Minibinder design against a bacterial bisphosphate nucleotidase

The target was adenosine-3'(2'),5'-bisphosphate nucleotidase from Gammaproteobacteria. The site comprised a strand near the start of the chain, the adjoining sheet, and nearby helices and loops.

Target sequence: MPVLGVVYAPVQNILYSAANKQAWKETCGQRLPIKVSRAEPPVIVISRSHQDDELKEYLSQLGEHQTVAVGSSLKFCLVAEGKAQLYPRFGPTHTWDTAAGHAIAIAAGAHVTDWKGVTLDYSPRESLINPGFRVSIF

Starting 71-residue minibinder: LKEFIRQTLEIDPNVRVLPAFDKDGVFSAALVRKPGAPPRSEEENAELLEKLIKAAKKTAKKYQKLYEKLQ

This is the structural model for those sequences.
């Protein structure tokens, strides 16, 4: 279970953090609390890398929505700060790719589960590859 | 970051620090508690978070400088 997290993007000078069920965003030396937010239509954040057929099919089954493509664990943080409402991921990730974003997202009020509704596993194990997952406010 | 990991493990050996640095220059790190591990107080967590933020900024700048030297 991730309990503390930091995601730092030095090029953009943005830092996201979480502890004690609270999340923050720091810009220009100013740290402000963040939380999830609804939007109509919802914004779906997706990986900037090549999008596979599984993601395309999933998006085609959704109602009206907008998309934004972002790299790295910043996708978790966009949901946490209310700029996106859903981050669907079908491709593989490692536990270290998701742990910090996971902590920030849940502290901000988002849900992080695999496609079976089970939280991601961070226990020591031989393979540290996550299943596909979703980060959502729903 | 190494000093933060050492200090954290001295307090609670049932947790792990998971750092990552990606090609977009984004650094991340999390403290992960093993199942059944006792929680820390909110004051301890707040202190650890500030230390983790400082370590993350220092570590990200170190890697950025190393990357620039290799160019």
């Amino acid at each position: 279970m991730p309990v503390l997290g930091v995601v730092y993007a030095p090029v953009q000078n943005i830092l996201y953090s979480a502890a004690n069920k609270q999340a923050w965003k720091e810009t220009c030396g100013q740290r402000l609390p963040i939380k999830v937010s609804r939007a109509e239509p919802p914004v779906i954040v997706i990986s900037r890398s090549h999008q596979d057929d599984e993601l395309k099919e999933y998006l085609s089954q959704l109602g009206e929505h907008q998309t934004v493509a972002v790299g790295s664990s910043l996708k978790f943080c966009l949901v946490a700060e209310g700029k996106a409402q859903l981050y669907p991921r079908f491709g593989p990730t490692h536990t270290w790719d998701t742990a910090a974003g996971h902590a920030i997202a849940i502290a901000a009020g988002a849900h992080v589960t695999d496609w079976k509704g089970v939280t991601l596993d961070y226990s020591p194990r031989e393979s540290l590859i996550n299943p596909g997952f979703r980060v959502s406010i729903f | 970051l190494k000093e933060f990991i050492r200090q954290t493990l001295e307090i609670d050996p049932n947790v792990r620090v998971l750092p990552a640095f990606d090609k977009d220059g984004v650094f991340s790190a999390a403290l992960v508690r093993k199942p059944g591990a006792p929680p820390r107080s909110e004051e301890e967590n707040a202190e650890l978070l500030e230390k983790l933020i400082k370590a993350a900024k220092k570590t990200a700048k170190k890697y950025q400088k190393l990357y620039e030297k290799l160019q």

The binder's second strand paired with the target backbone between Val3 and Tyr8. Its first strand lay against target Trp96 and Ala99, and its second helix crossed the target's sheet. All structures and outcomes here were computed rather than measured, and may not reflect real binding. Each design was built on the best one so far, called the parent, and all replacements were in the binder.

The takeaway for Phe27Gln, Leu49Tyr, Glu50Asp and Lys57Ile was that predicted binding deteriorated. On the binder's second helix, Asp50 and Ile57 gave up salt bridges to target Arg31 and Glu26, and Tyr49 shifted from target Ser17, Ala18 and Trp24 toward Val3 and Leu4. Binder Gln27 preserved the strand pairing, so the cost may have come from the helix. The starting design remained the parent.

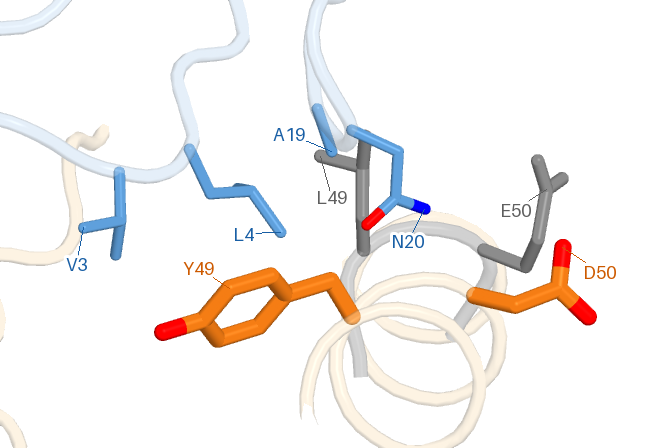
Leu49Tyr and Glu50Asp near target Val3, Leu4, Ala19 and Asn20, with the old binder overlaid on the new pose, old side chains gray, new ones orange and target residues blue. Throughout, dashed lines are the polar contacts of just the one model drawn; the text goes by what most predictions agree on, which may be fewer bonds.

The short version for Asn14Asp, Leu18His, Ala30Gly and Lys57Arg was better predicted binding. In the binder's first strand, His18 kept leucine's contacts with target Trp96 and Ala99 and added a hydrogen bond to Thr95. Binder Gly30 only grazed the target helix that alanine had rested on, Arg57 retained the salt bridge to target Glu26, and loop position 14 still made no lasting contact. The histidine may have helped, though its effect was not isolated. This design became the parent.

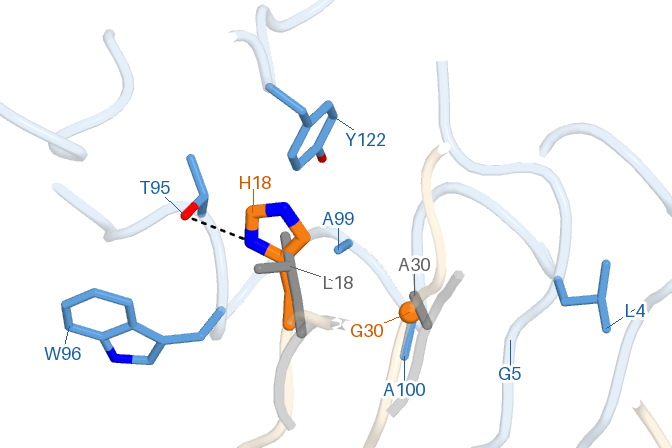
Leu18His and Ala30Gly among target Leu4, Gly5, Thr95, Trp96, Ala99 and Ala100.

Compared with the parent, Ser28Gln, Lys54Ala and Ala56Ser produced looser modelled binding. In the binder's second strand, Gln28 reached beyond target Val7 to touch Asp97 and hydrogen-bond to Ser73. Helix positions 54 and 56 had little or no contact either way, while binder Asn45 came off target Leu4. These contacts did not clearly explain the decline, and the parent was kept.

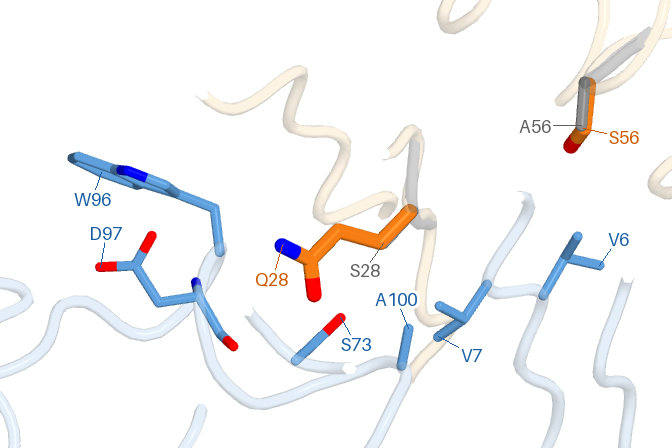
Ser28Gln and Ala56Ser with target Val6, Val7, Ser73 and Asp97.

Predicted binding after Val26Ala, Arg33Phe and Ala46Arg was greatly reduced. Binder Val26 had nestled against target Ala9, Ser72 and Leu74, whereas the smaller alanine reached only Ala9. Binder positions 33 and 46 kept much the same contacts, but Leu31 and Asn45 lost their packing against target Leu4. Thinner packing along the paired strand was a plausible cause. Nothing was carried forward.

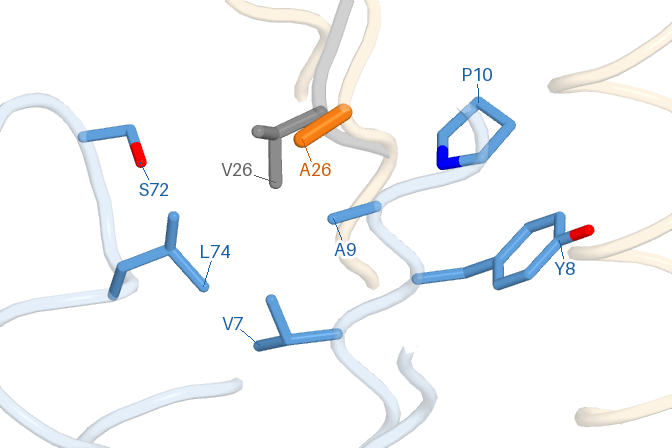
Val26Ala beside target Ala9, Ser72 and Leu74.

Val26Phe, Leu31Lys, Val32Arg and Ile53Lys were expected to weaken binding severely. The binder took a different pose, in which strand positions 26, 31 and 32 had no stable hold on the target. Binder Lys53 paired with target Glu26 but also sat near the like-charged Arg31. Putting charges at three hydrophobic positions probably disfavored the original arrangement, and the parent stood.

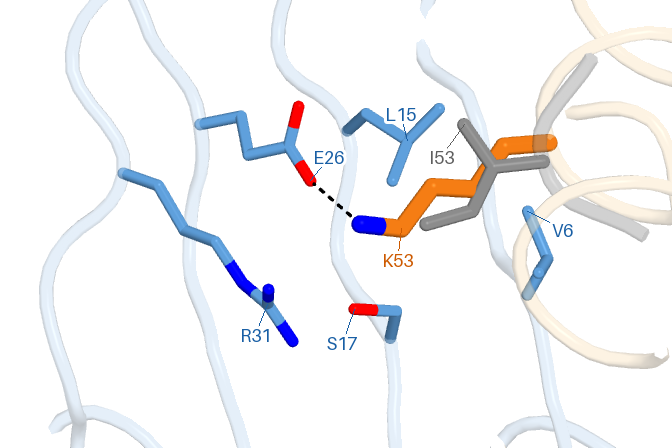
Ile53Lys near target Leu15, Glu26 and Arg31.

For Asp24Arg, Leu31Ser and Ala56Gly, the takeaway was a steep fall in predicted binding. The binder's loop now placed Arg24 near target Arg48, where repulsion was likely. Binder Ser31 maintained the backbone bonds to target Val3 and Leu4 but offered less nonpolar surface. Binder Gly56 lost alanine's faint contact with target Val6 and Tyr8 and may have loosened its own helix. The design was dropped.

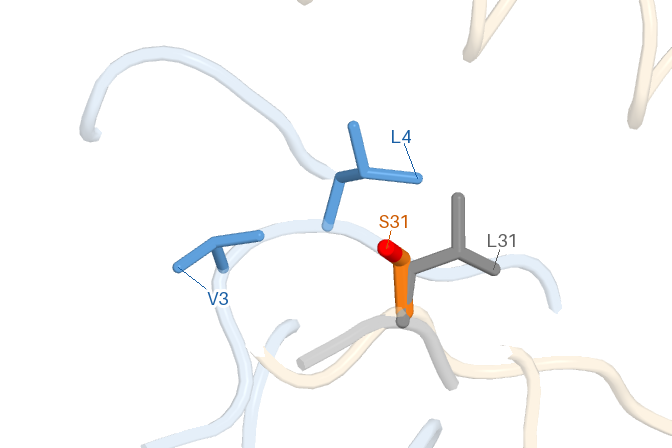
Leu31Ser beside target Val3 and Leu4.

In short, Arg16Phe, Leu48Phe and Ala60Gly gave better predicted binding. Binder Phe16, in the first strand, gave up a hydrogen bond to the backbone of target Tyr122 but stayed against Pro124, and proline rings often pair well with aromatics. On the binder helix, Phe48 still covered target Leu4, while Gly60 only brushed target Tyr8 and Pro10. The helix may have settled closer, since binder Ala56 and Gln64 now met target Val6 and Val11. Binder Asp24 also gained a hydrogen bond to the backbone of target Ser72. All three replacements were carried forward.

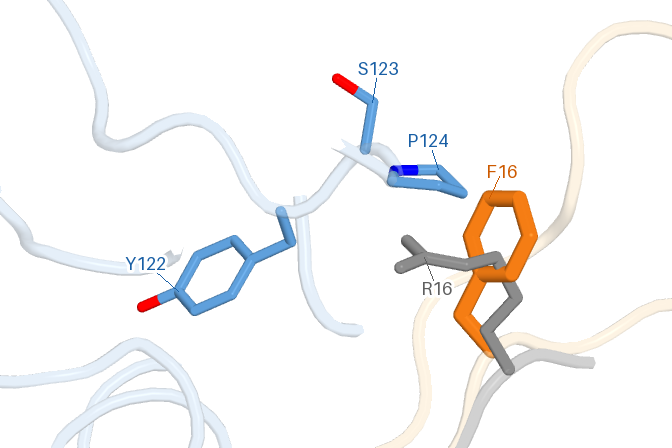
Arg16Phe beside target Tyr122, Ser123 and Pro124.

Against this new parent, His18Phe, Glu42Asp and Ala56Ser produced tighter computed binding. Binder Phe18 lost histidine's hydrogen bonds to target Thr95 and the Tyr122 backbone, yet still lay against both residues and against Trp96 and Ala99. That partly aromatic patch may suit a nonpolar ring better than a polar one. Binder Asp42 and Ser56 preserved the contacts with target Asn20 and Val6, respectively. This design became the parent.

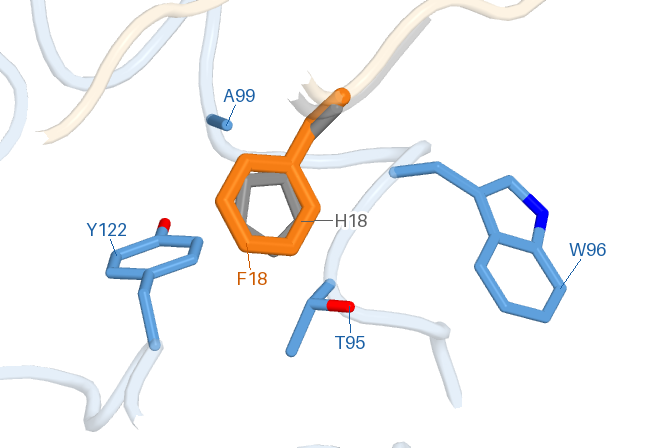
His18Phe among target Thr95, Trp96, Ala99 and Tyr122.

Binding after Ala20Phe, Leu31Ile and Ser56Leu was predicted to be much reduced. Binder Phe20 extended from target Trp96 to Asp97, while Ile31 and Leu56 kept their predecessors' partners. Nearby, binder Ile53 moved from target Ser17 toward Val6, and binder Lys61 left target Tyr8. Bulk at two formerly small positions may have disturbed the fit. The parent was retained.

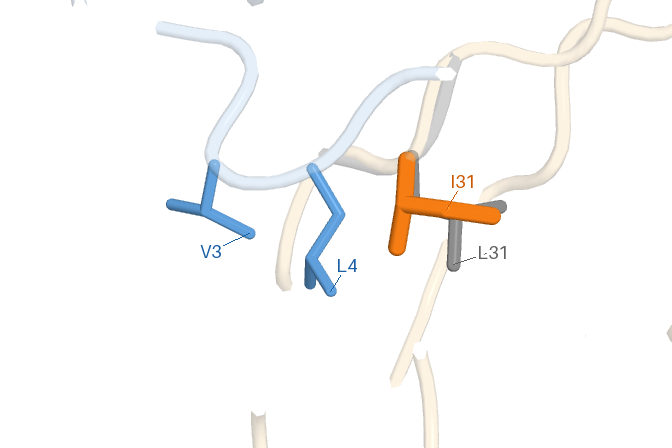
Leu31Ile next to target Val3 and Leu4.

Asp22Glu, Ala29Thr and Leu31Arg were expected to weaken binding. The longer Glu22 in the binder's first strand formed hydrogen bonds with target Ser73, but binder Asp24 lost its bond to target Ser72. Binder Thr29 and Arg31 maintained the strand pairing. With gains as well as losses, the contacts gave no clear explanation, and the parent stayed.

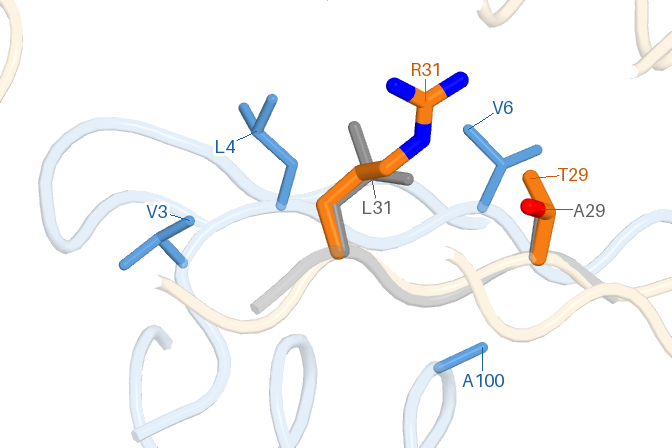
Leu31Arg and Ala29Thr with target Val3, Leu4, Val6 and Ala100.

The takeaway for Gly25Thr, Val26Phe and Ala46His was poorer modelled binding. Binder Phe26 lay on target Pro10 and Val11, leaving valine's former partners, Ser72 and Leu74, to binder Thr25. Binder Asp24 lost its bond to target Ser72, and position 46 remained peripheral. The ring may have been too large for valine's niche. These replacements were discarded.

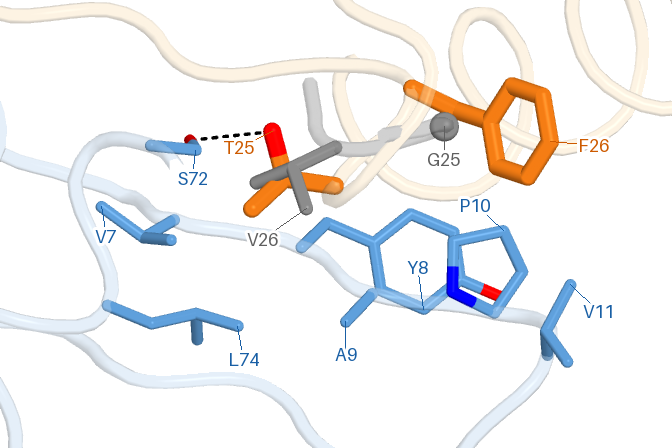
Val26Phe and Gly25Thr near target Pro10, Val11, Ser72 and Leu74.

The short version for Gly30Ala, Phe48His and Glu50Val was worse predicted binding. Binder Ala30 regained its contact with target Ala99 and Ala100, but on the helix His48 scarcely reached target Leu4 and Val50 could not form the salt bridge to target Arg31. Those losses may have outweighed any gain from the added methyl group. The parent was unchanged.

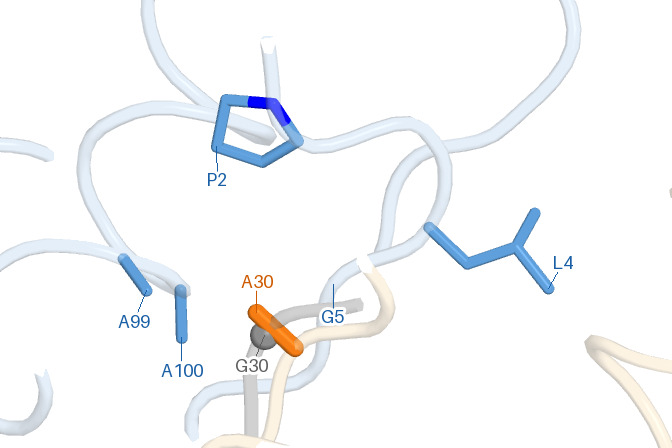
Gly30Ala near target Leu4, Gly5, Ala99 and Ala100.

Relative to the parent, Ala20Ser, Arg57Lys and Lys61Arg produced roughly equivalent predicted binding. Binder Ser20 still rested on target Trp96, Lys57 kept the salt bridge to target Glu26, and Arg61 added a hydrogen bond to its existing partner, target Tyr8. Conserving size and charge seemed to be tolerated, but the replacements were not adopted.

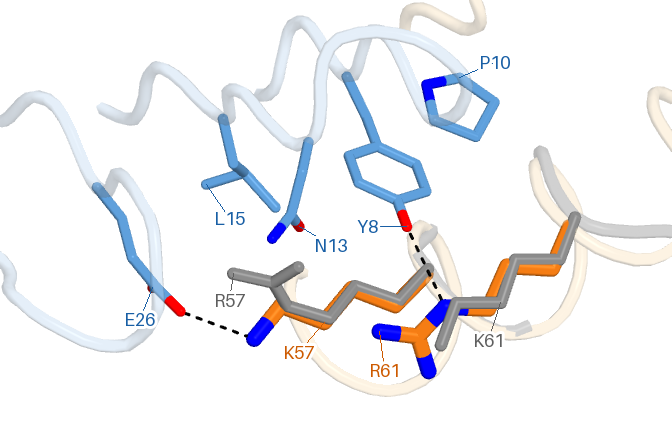
Arg57Lys and Lys61Arg with target Tyr8, Leu15 and Glu26.

Computed binding after Pro19Trp, Ala20Phe and Ile53Tyr was sharply reduced. In the binder's first strand, Trp19 found no steady partner and Phe20 touched only target Trp96, as alanine had. Binder Tyr53 exchanged target Ser17 for a hydrogen bond with Glu26. Binder Asp24 lost its links to target Arg48 and Ser72, suggesting that the large rings had displaced the loop. The parent was kept.

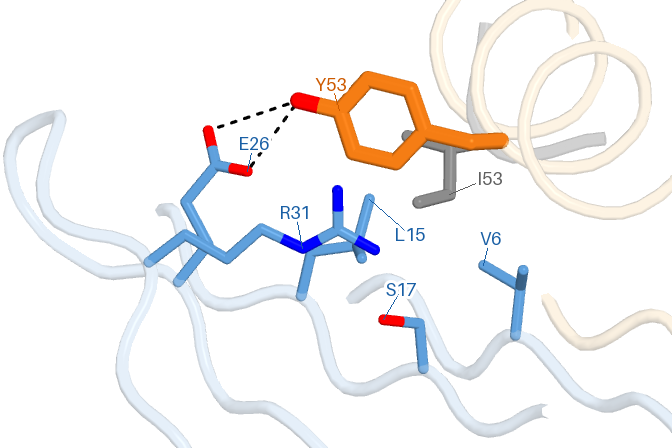
Ile53Tyr among target Leu15, Ser17, Glu26 and Arg31.

Asp22Met, Asp24Leu and Glu50Leu were expected to make binding weaker. Binder Met22 gained packing against target Ser72, Ser73 and Asp97. The leucines, however, forfeited the salt bridges to target Arg48 and Arg31 and the hydrogen bond to the Ser72 backbone. New nonpolar contact apparently did not repay the loss of charge pairing, and the design was set aside.

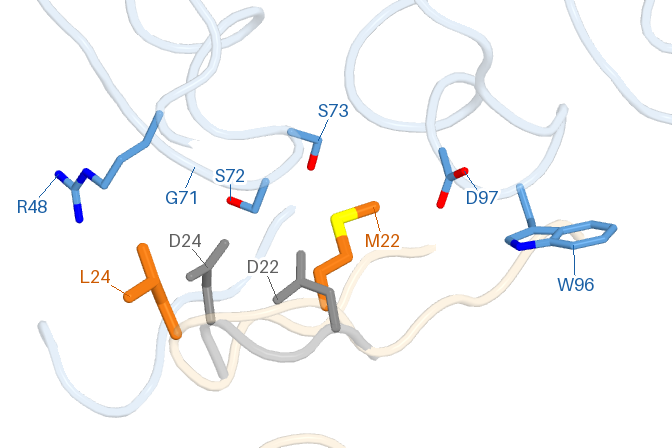
Asp22Met and Asp24Leu near target Arg48, Ser72, Ser73 and Asp97.

For Phe18Met, Val26Leu and Leu31Tyr, the takeaway was that predicted binding deteriorated greatly. Binder Met18 no longer reached target Thr95, Leu26 traded target Ser72 for Ala9, and binder Asp24 lost its bond to that serine. Binder Tyr31 kept leucine's contacts. A poorer fit at positions 18 and 26 was plausible, though these modest shifts hardly accounted for so large a drop. The parent stood.

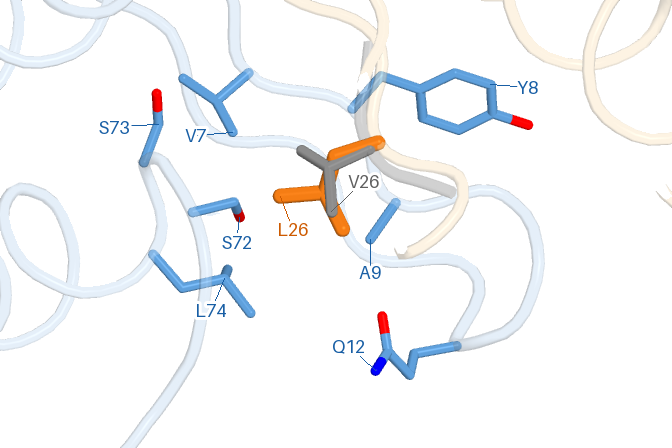
Val26Leu with target Ala9, Ser72 and Leu74.

In brief, Asn45Asp, Leu52Glu and Ile53Met gave far worse modelled binding. All three lay on the binder's second helix. Asp45 lost the hydrogen bond to target Asn20, and binder Glu52 left target Val6 for Leu4, bringing a charge against a nonpolar side chain at a probable cost in desolvation. Binder Met53 spread onto target Val6 and Arg31 without rescuing the design, which was not kept.

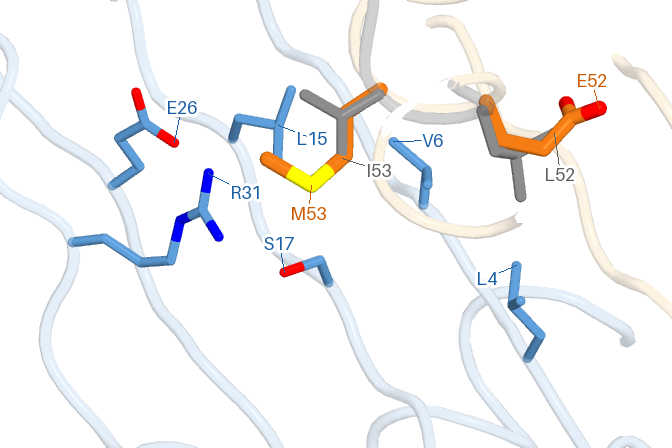
Ile53Met and Leu52Glu with target Leu4, Val6, Leu15, Ser17 and Arg31.

Compared with the parent, Phe16Asn, Phe27Ile and Ser28Phe produced much looser predicted binding. Binder Asn16 lost touch with target Pro124, while Ile27 kept its backbone bond to target Tyr8 and added packing there. Binder Phe28 reached toward target Ser73 and Asp97, possibly prying its neighbors away, since binder Asp24 and Val26 both left target Ser72 and the valine also left target Leu74. The parent was retained.

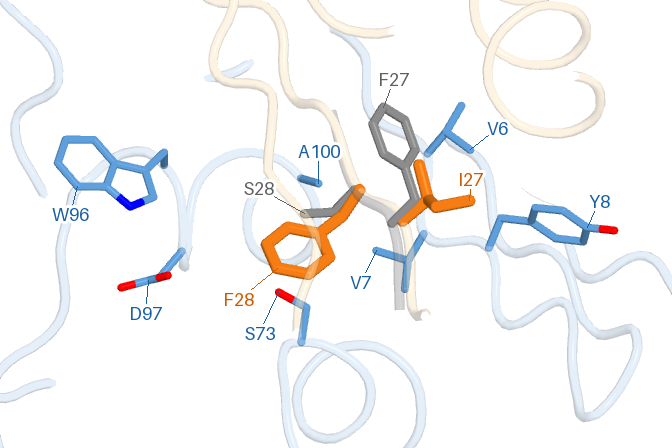
Ser28Phe and Phe27Ile near target Val7, Tyr8, Ser73 and Asp97.

The best design overall was the one that introduced His18Phe, Glu42Asp and Ala56Ser, and it was predicted to bind far better than the start. In total it carried Asn14Asp, Arg16Phe, Leu18Phe, Ala30Gly, Glu42Asp, Leu48Phe, Ala56Ser, Lys57Arg and Ala60Gly.

Final sequence: LKEFIRQTLEIDPDVFVFPAFDKDGVFSAGLVRKPGAPPRSDEENAEFLEKLIKASRKTGKKYQKLYEKLQ

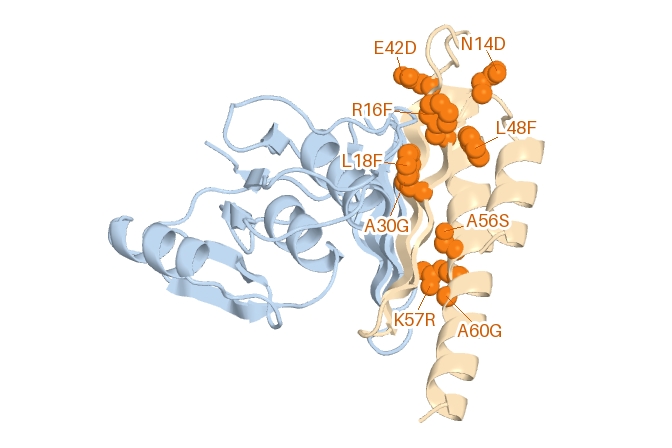
The whole final complex, with the target pale blue, the binder pale orange and side chains that differ from the start as orange spheres.

The predictions favored a binder strand paired through positions 27, 29 and 31 with target Tyr8, Val6, Leu4 and Val3, surrounded by well-fitted nonpolar side chains. Because replacements always came in groups, preferences at single positions remained inferences. On the binder's strands, the favored set was Phe16 against target Pro124, Phe18 against target Trp96 and Tyr122, Val26 against target Ser72 and Leu74, and Leu31 against target Leu4. On its helix, Phe48, Leu49, Leu52 and Ile53 covered the target's sheet.

They also favored complementary charges, with acids at binder positions 24 and 50 facing target Arg48 and Arg31, and arginine or lysine at 57 facing target Glu26. Binder positions 20, 28, 30, 56 and 60 were small in the best design. The predictions disfavored designs that put bulk at 20 or 28, charged the hydrophobic positions or broke the salt bridges, as well as every design that replaced binder Val26, Leu31 or Ile53. Extra contacts from longer side chains, particularly toward target Ser73 and Asp97, were no sign of better predicted binding.